Nanobody edits against a Streptococcus ABC transporter ATP-binding protein

The target is the ATP-binding protein of a Streptococcus ABC transporter, or possibly one domain of it. The binder is a 115-residue nanobody.

Target sequence: MRETFFQGNIGLISQHPFLFNDTIRYNLTFGQPFQDHELLEVLDRVGLIDEFQDILNVEIHNNGENISGGQRVRLELARFLLREKDILLADEVTSALDEKNSRLVRDLIFSLPITVLEIAHHIDEEERYDQILELRKG

Starting nanobody: QVQLQESGGGLVQPGGSLRLSCAASGSIANIRSRGWYRQPPGKQREWVATILSNGLGFYADSVKGRFAISRDNAKNTVYLQMNDLKPEDTAVYYCNARELFRKSWGQGTQVTVSS

Structure prediction before any mutation:
Amino acid sequence: MRETFFQGNIGLISQHPFLFNDTIRYNLTFGQPFQDHELLEVLDRVGLIDEFQDILNVEIHNNGENISGGQRVRLELARFLLREKDILLADEVTSALDEKNSRLVRDLIFSLPITVLEIAHHIDEEERYDQILELRKG
Amino acid sequence: QVQLQESGGGLVQPGGSLRLSCAASGSIANIRSRGWYRQPPGKQREWVATILSNGLGFYADSVKGRFAISRDNAKNTVYLQMNDLKPEDTAVYYCNARELFRKSWGQGTQVTVSS
Repeated sequence: MRETFFQGNIGLISQHPFLFNDTIRYNLTFGQPFQDHELLEVLDRVGLIDEFQDILNVEIHNNGENISGGQRVRLELARFLLREKDILLADEVTSALDEKNSRLVRDLIFSLPITVLEIAHHIDEEERYDQILELRKG
Repeated sequence: QVQLQESGGGLVQPGGSLRLSCAASGSIANIRSRGWYRQPPGKQREWVATILSNGLGFYADSVKGRFAISRDNAKNTVYLQMNDLKPEDTAVYYCNARELFRKSWGQGTQVTVSS
């Protein structure tokens, strides 16, 4: 069994997202029974719906050439949102991204109305959002 | 904040049609999808239809082929065209708007399908 007590309420996204060489559908569901409209809605929420044609059937292949670093993190966020977890652990999710994608991912995470625990080596930004609790760790 | 106002509900005979409207106002720039849900008497609220930010629409099996969701961006309004109405479609219909995190709801409009 892969779930622990804390994994039941806590989701993780990281700078090295785990992706199977399989469809985006499978990478969202891991085989669990979600309806297609739920998958498409969450992909729309993270801004991925227009970045691929026939998105649920898009296959992720070796090297991830059709998947940018920013797209991978948004896909992992969609996976997290789909499961309605209470706490997000964000483990250096922007450290390997270019500036544009790093800003997009940060804006998404900072807007979450849940507890976010961010792990990063170099953080000197102040938390400014009253709708989420961000804990920075140096 | 997003405010949603439903209209167009009412009493209709089986086989009839209604068009529901859901006007959005306020801070609407970050809305991604819009949708309709319904709560039949004595039952839990159930999903009816969703229109995504790119215009793609999806429907619950019980309404496919009879209901159509659409939107008018100039009026910030989403519509639910309901055709071939049946007594089991009787419910309070709620619209919603979905942002990345926030979900906003209207107050609901009653649809009654009865002889």

The site includes a helical stretch of the target bearing His37, Leu40, Glu41, Asp44 and Arg45, followed by loop residues Ile49 and Asp50. Nearby lies a largely hydrophobic patch around Leu108, Leu112 and Pro113. The starting nanobody sets CDR1 and CDR2 against the first region, while CDR3 reaches from target Arg45 to the patch.

Every structure and outcome here comes from computation, not from an assay. Each mutant is made from the running best, all edits are in the nanobody, and numbering is sequential along each chain rather than by an antibody scheme.

Mutant 1. Changing arginine 32 to proline and serine 53 to arginine appears detrimental to predicted binding. In CDR1, Pro32 gives up the arginine's salt bridge and hydrogen bond with target Asp44. In CDR2, Arg53 keeps a backbone hydrogen bond to Asp44 but lacks the one from the serine hydroxyl. A weaker hold on this carboxylate may explain the loss, and the starting design stays.

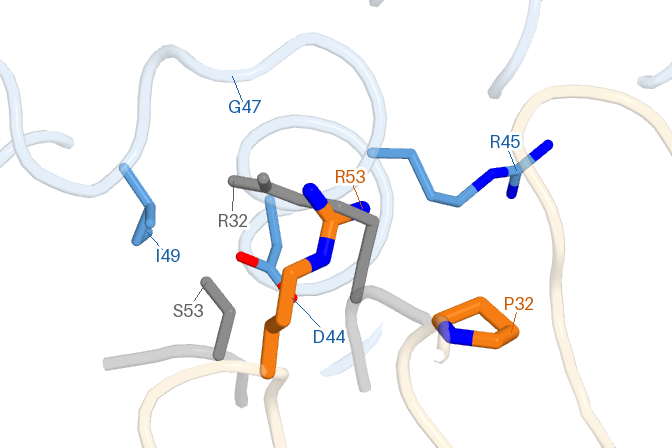
Arginine 32 to proline and serine 53 to arginine near target Asp44 and Arg45, with old side chains gray, new ones orange and target residues blue. Dashes in these pictures mark polar contacts in a single prediction; a bond that most other predictions lack is treated as absent in the text.

Mutant 2. The variant with serine 53 to aspartate, leucine 100 to isoleucine and arginine 102 to tyrosine is predicted to bind far more weakly than the running best. No reliable complex emerges, so the new contacts are unknown. Asp53 could be repelled by target Asp44, the serine's partner, but the two CDR3 edits may also contribute.

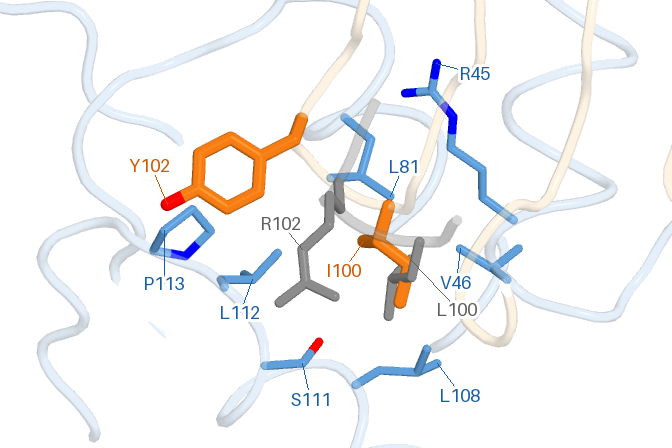
Leucine 100 to isoleucine and arginine 102 to tyrosine near target Arg45, Leu108 and Leu112.

Mutant 3. For arginine 32 to glycine, the predicted consequence for complex formation is a gain. Gly32 only grazes target Asp44 and Arg45, so the salt bridge is dispensable. Binder Thr50 now hydrogen-bonds to target Glu41, the backbone of binder Asn30 bonds to target Arg45, and binder Arg98 no longer sits against that like charge. Removing the long side chain probably lets the loops settle better. This becomes the running best.

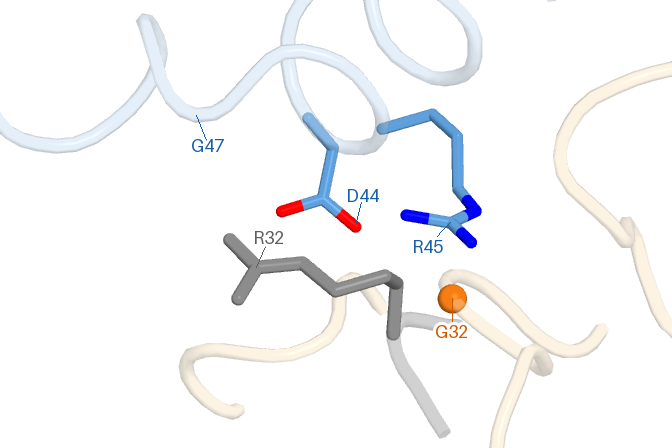
Arginine 32 to glycine beside target Asp44 and Arg45.

Mutant 4. Together, phenylalanine 58 to leucine, arginine 98 to tyrosine and phenylalanine 101 to leucine appear beneficial to modelled binding. The nanobody repositions, and Leu58 touches target His37 as well as Leu40. Tyr98 trades the arginine's contact with target Glu41 for packing and a hydrogen bond with Arg45.

Where Phe101 lay against target Glu84, Lys85, Pro113 and Ile114, Leu101 nestles among Arg45, Leu81, Leu108, Ser111 and Leu112, and its backbone bonds to Ser111. This leucine-lined pocket plausibly suits an aliphatic side chain, although the mutant cannot apportion credit. All three edits carry forward.

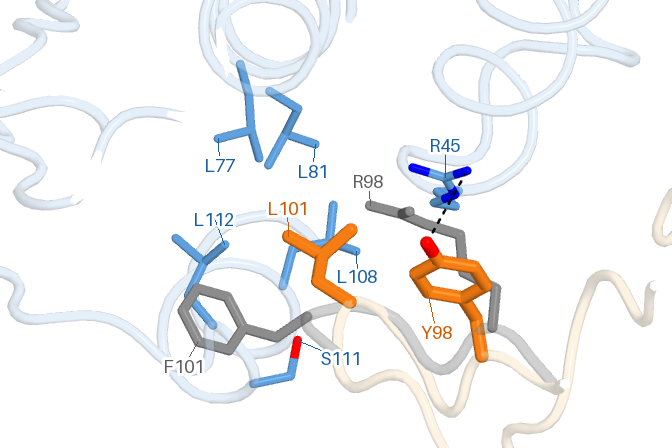
Phenylalanine 101 to leucine and arginine 98 to tyrosine near target Arg45, Leu81 and Leu108, with the old binder laid onto the new pose.

Mutant 5. Set against the running best, the variant with serine 33 to aspartate and leucine 100 to arginine is a stronger predicted binder. Ser33 hardly reached the target, whereas Asp33 forms a salt bridge with target Arg45, despite lying near the acidic Glu41 and Asp44. Arg100 keeps the leucine's contacts with target Asp107 and Ser111 but not Leu108. Both edits join the running best.

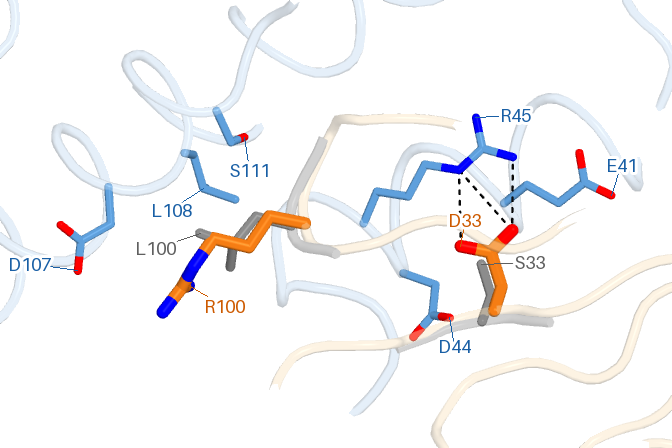
Serine 33 to aspartate and leucine 100 to arginine near target Arg45, Asp107 and Ser111.

Mutant 6. Leucine 58 to phenylalanine with leucine 101 to asparagine brings a large predicted loss in complex formation. The binder moves, Phe58 loses touch with target His37, and Asn101 merely brushes Arg45, Leu81 and Pro113. A polar amide is probably a poor filler for the hydrophobic pocket, though the two edits are not separated.

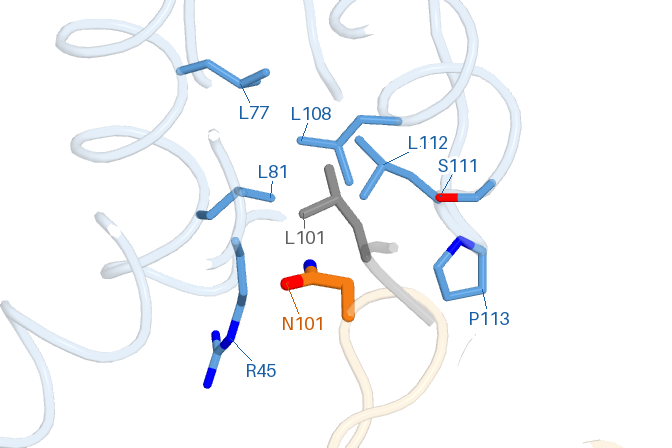
Leucine 101 to asparagine near target Leu81, Leu108 and Leu112.

Mutant 7. Changing aspartate 33 to asparagine and arginine 100 to valine appears harmful to computed binding. Asn33 hydrogen-bonds to target Asp44 and the Glu41 backbone, but cannot form the salt bridge with Arg45. Val100 reaches only target Ser111, and binder Leu101 loses its backbone bond to that residue. The neutral hydrogen bonds seem not to repay these losses.

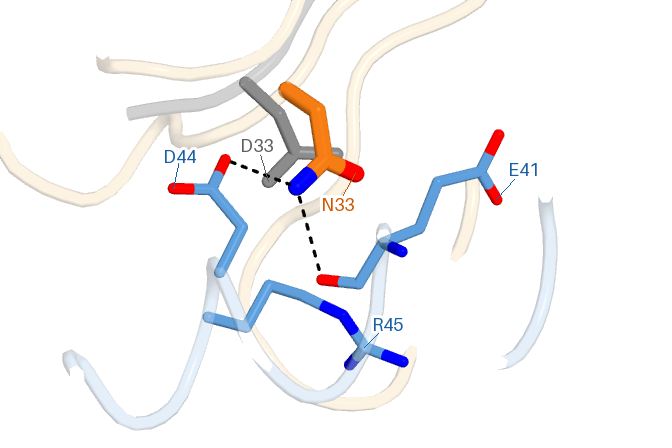
Aspartate 33 to asparagine beside target Glu41, Asp44 and Arg45.

Mutant 8. The arginine 100 to leucine variant is predicted to bind about as well as the running best. Leu100 keeps the contacts with target Asp107 and Ser111 and regains Leu108, so a positive charge seems unnecessary here. Since this reverses half of mutant 5, that gain likely belongs to Asp33. The running best keeps Arg100.

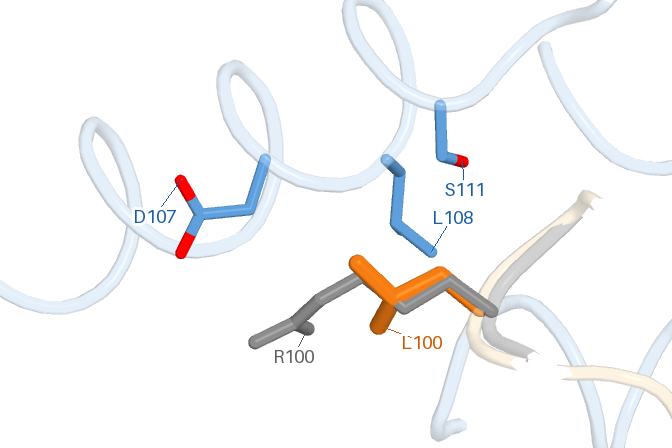
Arginine 100 to leucine beside target Asp107, Leu108 and Ser111.

Mutant 9. With leucine 101 to aspartate, the computed effect on complex formation is a loss. Asp101 forms a salt bridge with target Arg45 and still touches Leu81 and Leu112, but gives up Leu108 and Ser111. Binder Tyr98 also loses its hydrogen bond to Arg45. The new charge pair apparently cannot replace hydrophobic filling of the pocket.

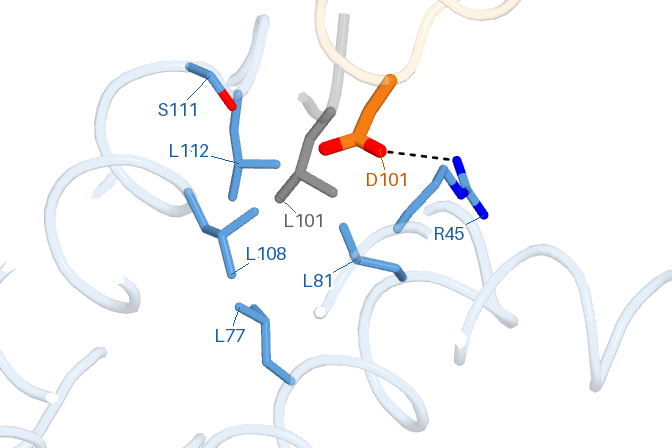
Leucine 101 to aspartate among target Arg45, Leu81 and Leu112.

Mutant 10. Aspartate 33 to proline, tyrosine 98 to leucine and leucine 101 to phenylalanine together appear detrimental to predicted binding. The nanobody sits differently: Pro33 and Leu98 rest on target Glu41, and Phe101 lies outside the pocket against Glu84 and Ile114. All three positions let go of target Arg45, a plausible cause of the decline.

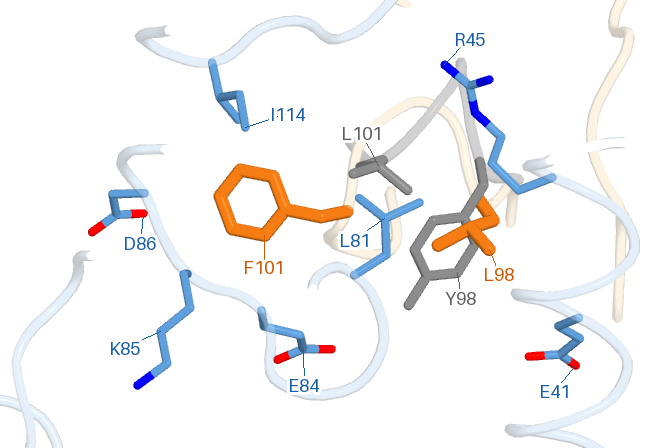
Leucine 101 to phenylalanine and tyrosine 98 to leucine near target Glu41, Arg45 and Glu84, with the old binder laid onto the new pose.

Mutant 11. The leucine 101 to threonine variant is a far weaker modelled binder than the running best. Thr101 leaves the pocket and only skims target Glu84, Pro113 and Ile114. Threonine is probably too short and polar to anchor CDR3, and unlike aspartate it has no charge to offer target Arg45. This single edit shows how much depends on Leu101.

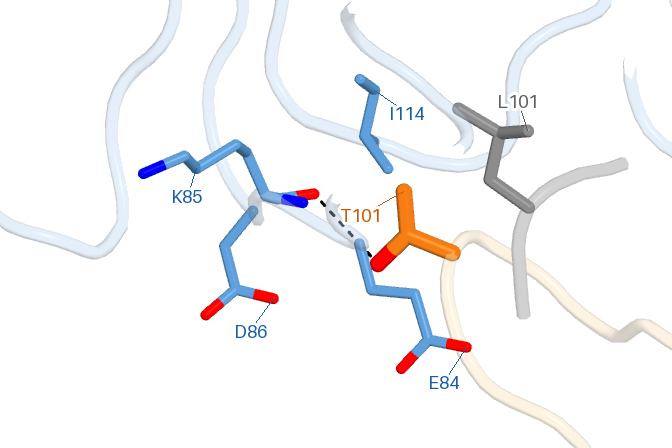
Leucine 101 to threonine near target Glu84 and Ile114, with the old binder laid onto the new pose.

Mutant 12. Threonine 50 to serine makes essentially no difference to predicted complex formation. This CDR2 residue keeps its hydrogen bond to target Glu41 while losing its packing there, and binder Leu52 slips off target Leu40. The methyl group thus seems expendable while the hydroxyl remains. The running best keeps Thr50.

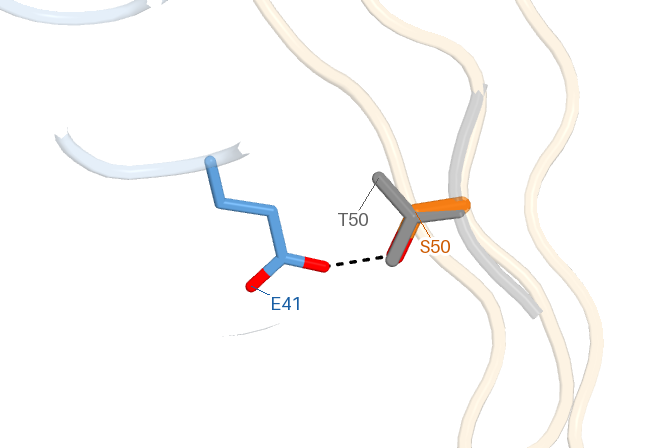
Threonine 50 to serine beside target Glu41.

Mutant 13. Combining threonine 50 to valine, serine 53 to alanine and arginine 100 to glycine appears strongly detrimental to modelled binding. Val50 still touches target Glu41 but cannot hydrogen-bond to it, and Ala53 keeps only the backbone bond to Asp44. Gly100 loses target Asp107 and scarcely meets Ser111. Removing two hydroxyls from acidic partners is a likely cost, though the glycine may share the blame.

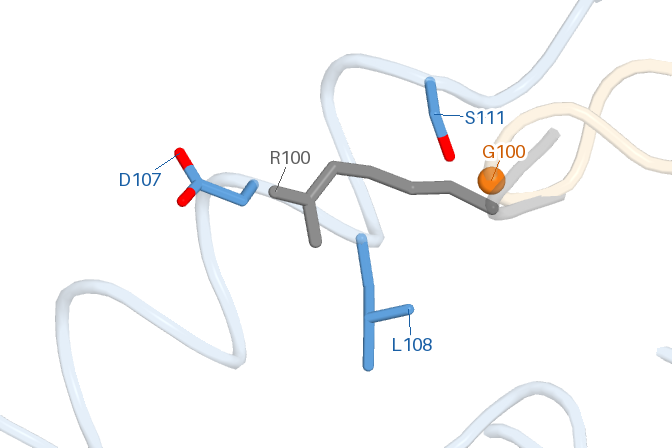
Arginine 100 to glycine near target Asp107, Leu108 and Ser111.

Mutant 14. Against the running best, the variant with tyrosine 98 to isoleucine and arginine 100 to methionine is predicted to bind far more weakly. Ile98 touches target Glu41 and Arg45 without the tyrosine's hydrogen bond. Met100 moves from target Asp107 and Ser111 to Arg45, bonding through its backbone. Binder Asp33 loses its salt bridge, which suggests that CDR3 changes can upset CDR1 through their shared partner, Arg45.

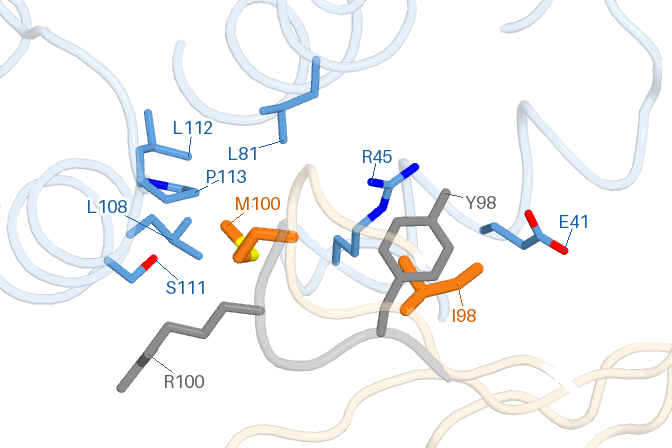
Tyrosine 98 to isoleucine and arginine 100 to methionine near target Glu41 and Arg45, with the old binder laid onto the new pose.

Mutant 15. For aspartate 33 to threonine, threonine 50 to isoleucine and leucine 52 to lysine, the predicted result is a large loss. The complex is too uncertain for its contacts to be read. The edits remove the charge that paired with target Arg45, the hydroxyl that bonded to Glu41, and a leucine that lay against Leu40 and Ile49. Any of these could matter.

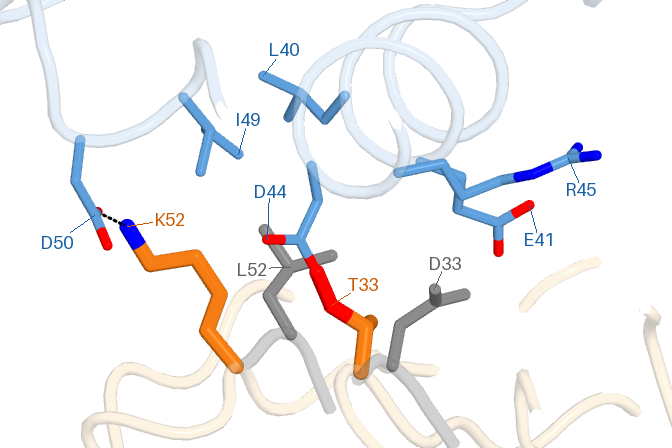
Leucine 52 to lysine and aspartate 33 to threonine near target Leu40, Arg45 and Ile49.

Mutant 16. Leucine 52 to tyrosine with tyrosine 98 to aspartate appears very damaging to computed binding. Tyr52 retains the leucine's contacts and adds a hydrogen bond to the target His37 backbone, but Asp98 finds no lasting partner. The binder shifts, breaking the links from its Asp33 to target Arg45 and from its Thr50 to target Glu41. An acid near Arg45 evidently does not guarantee a salt bridge.

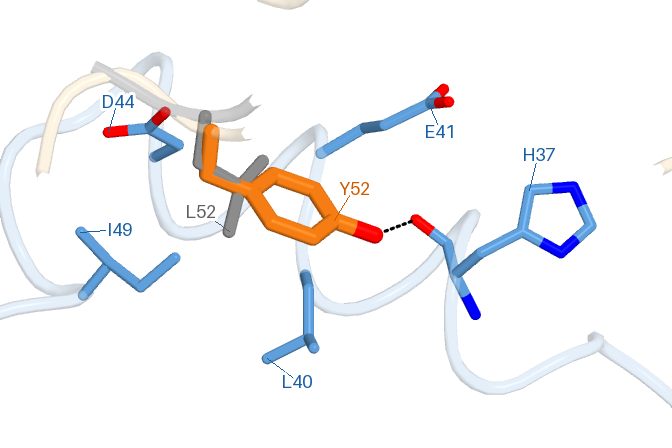
Leucine 52 to tyrosine among target His37, Leu40, Glu41, Asp44 and Ile49.

Mutant 17. The variant with aspartate 33 to serine, arginine 100 to valine and leucine 101 to phenylalanine is expected to bind far more weakly than the running best. Ser33 lacks the salt bridge, and binder Tyr98 loses its hydrogen bond to target Arg45. Val100 moves to target Leu108 and bonds to Arg45 through its backbone. Phe101 touches target Ser111, Leu112 and Pro113 but not Leu81 or Leu108, suggesting that the ring fits the pocket poorly.

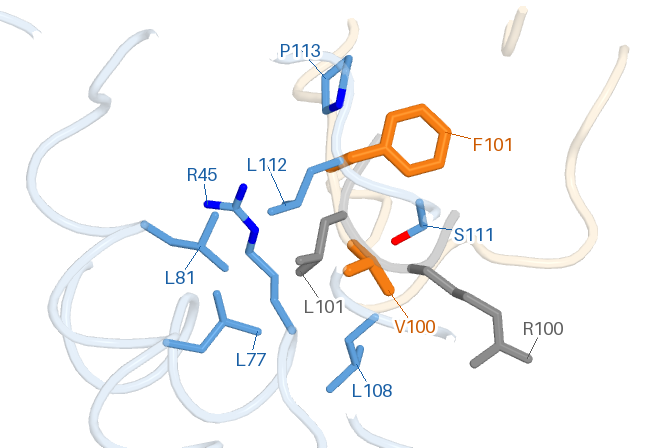
Leucine 101 to phenylalanine and arginine 100 to valine near target Arg45, Leu108 and Leu112.

Mutant 18. With serine 53 to histidine and tyrosine 98 to glutamine, predicted complex formation suffers a large loss. His53 keeps both hydrogen bonds to target Asp44 and adds packing, so its own contacts do not explain the result. Gln98 touches target Arg45 without hydrogen-bonding, and the salt bridge from binder Asp33 disappears. As in mutants 14 and 16, this hints that Tyr98 helps position Arg45, though it is never replaced alone.

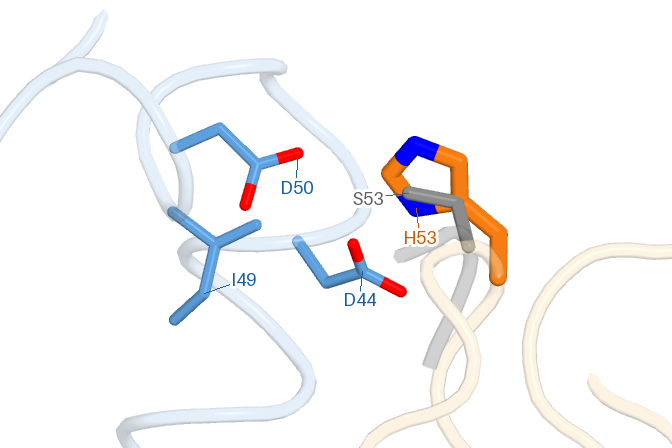
Serine 53 to histidine near target Asp44, Ile49 and Asp50.

The best design overall is mutant 5, which carries Gly32, Asp33, Leu58, Tyr98, Arg100 and Leu101. It is predicted to bind far better than the starting nanobody, and its modelled interface is confident.

Final nanobody: QVQLQESGGGLVQPGGSLRLSCAASGSIANIGDRGWYRQPPGKQREWVATILSNGLGLYADSVKGRFAISRDNAKNTVYLQMNDLKPEDTAVYYCNAYERLRKSWGQGTQVTVSS

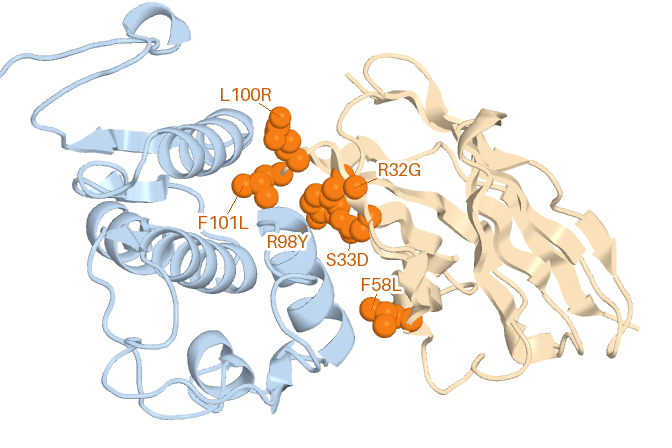
The whole final complex, with the target pale blue, the binder pale orange and side chains that differ from the start as orange spheres.

The predictions favor a binder built around target Arg45 and the pocket formed by Leu81, Leu108 and Leu112. Leucine at binder position 101 fills that pocket best among the residues tried. Aspartate and threonine do worse on their own, and asparagine and phenylalanine do worse in combination with other edits. Arg45 is best met by an aspartate at 33 for the salt bridge and a tyrosine at 98 for packing and a hydrogen bond.

Along the target's acidic helix, the predictions favor small hydroxyl side chains: threonine or serine at 50 for Glu41, and serine at 53 for Asp44, although the evidence at 53 comes only from combined edits. Binder Trp47, Leu52 and Leu58 supply the packing around target His37, Leu40 and Ile49, and binder Asn54 bonds to target Asp50. Glycine is preferred to arginine at 32, while position 100 accepts arginine or leucine. The main things to avoid are short or polar residues at 101 and edits that pull Asp33 or Tyr98 away from target Arg45, even when they add contacts elsewhere.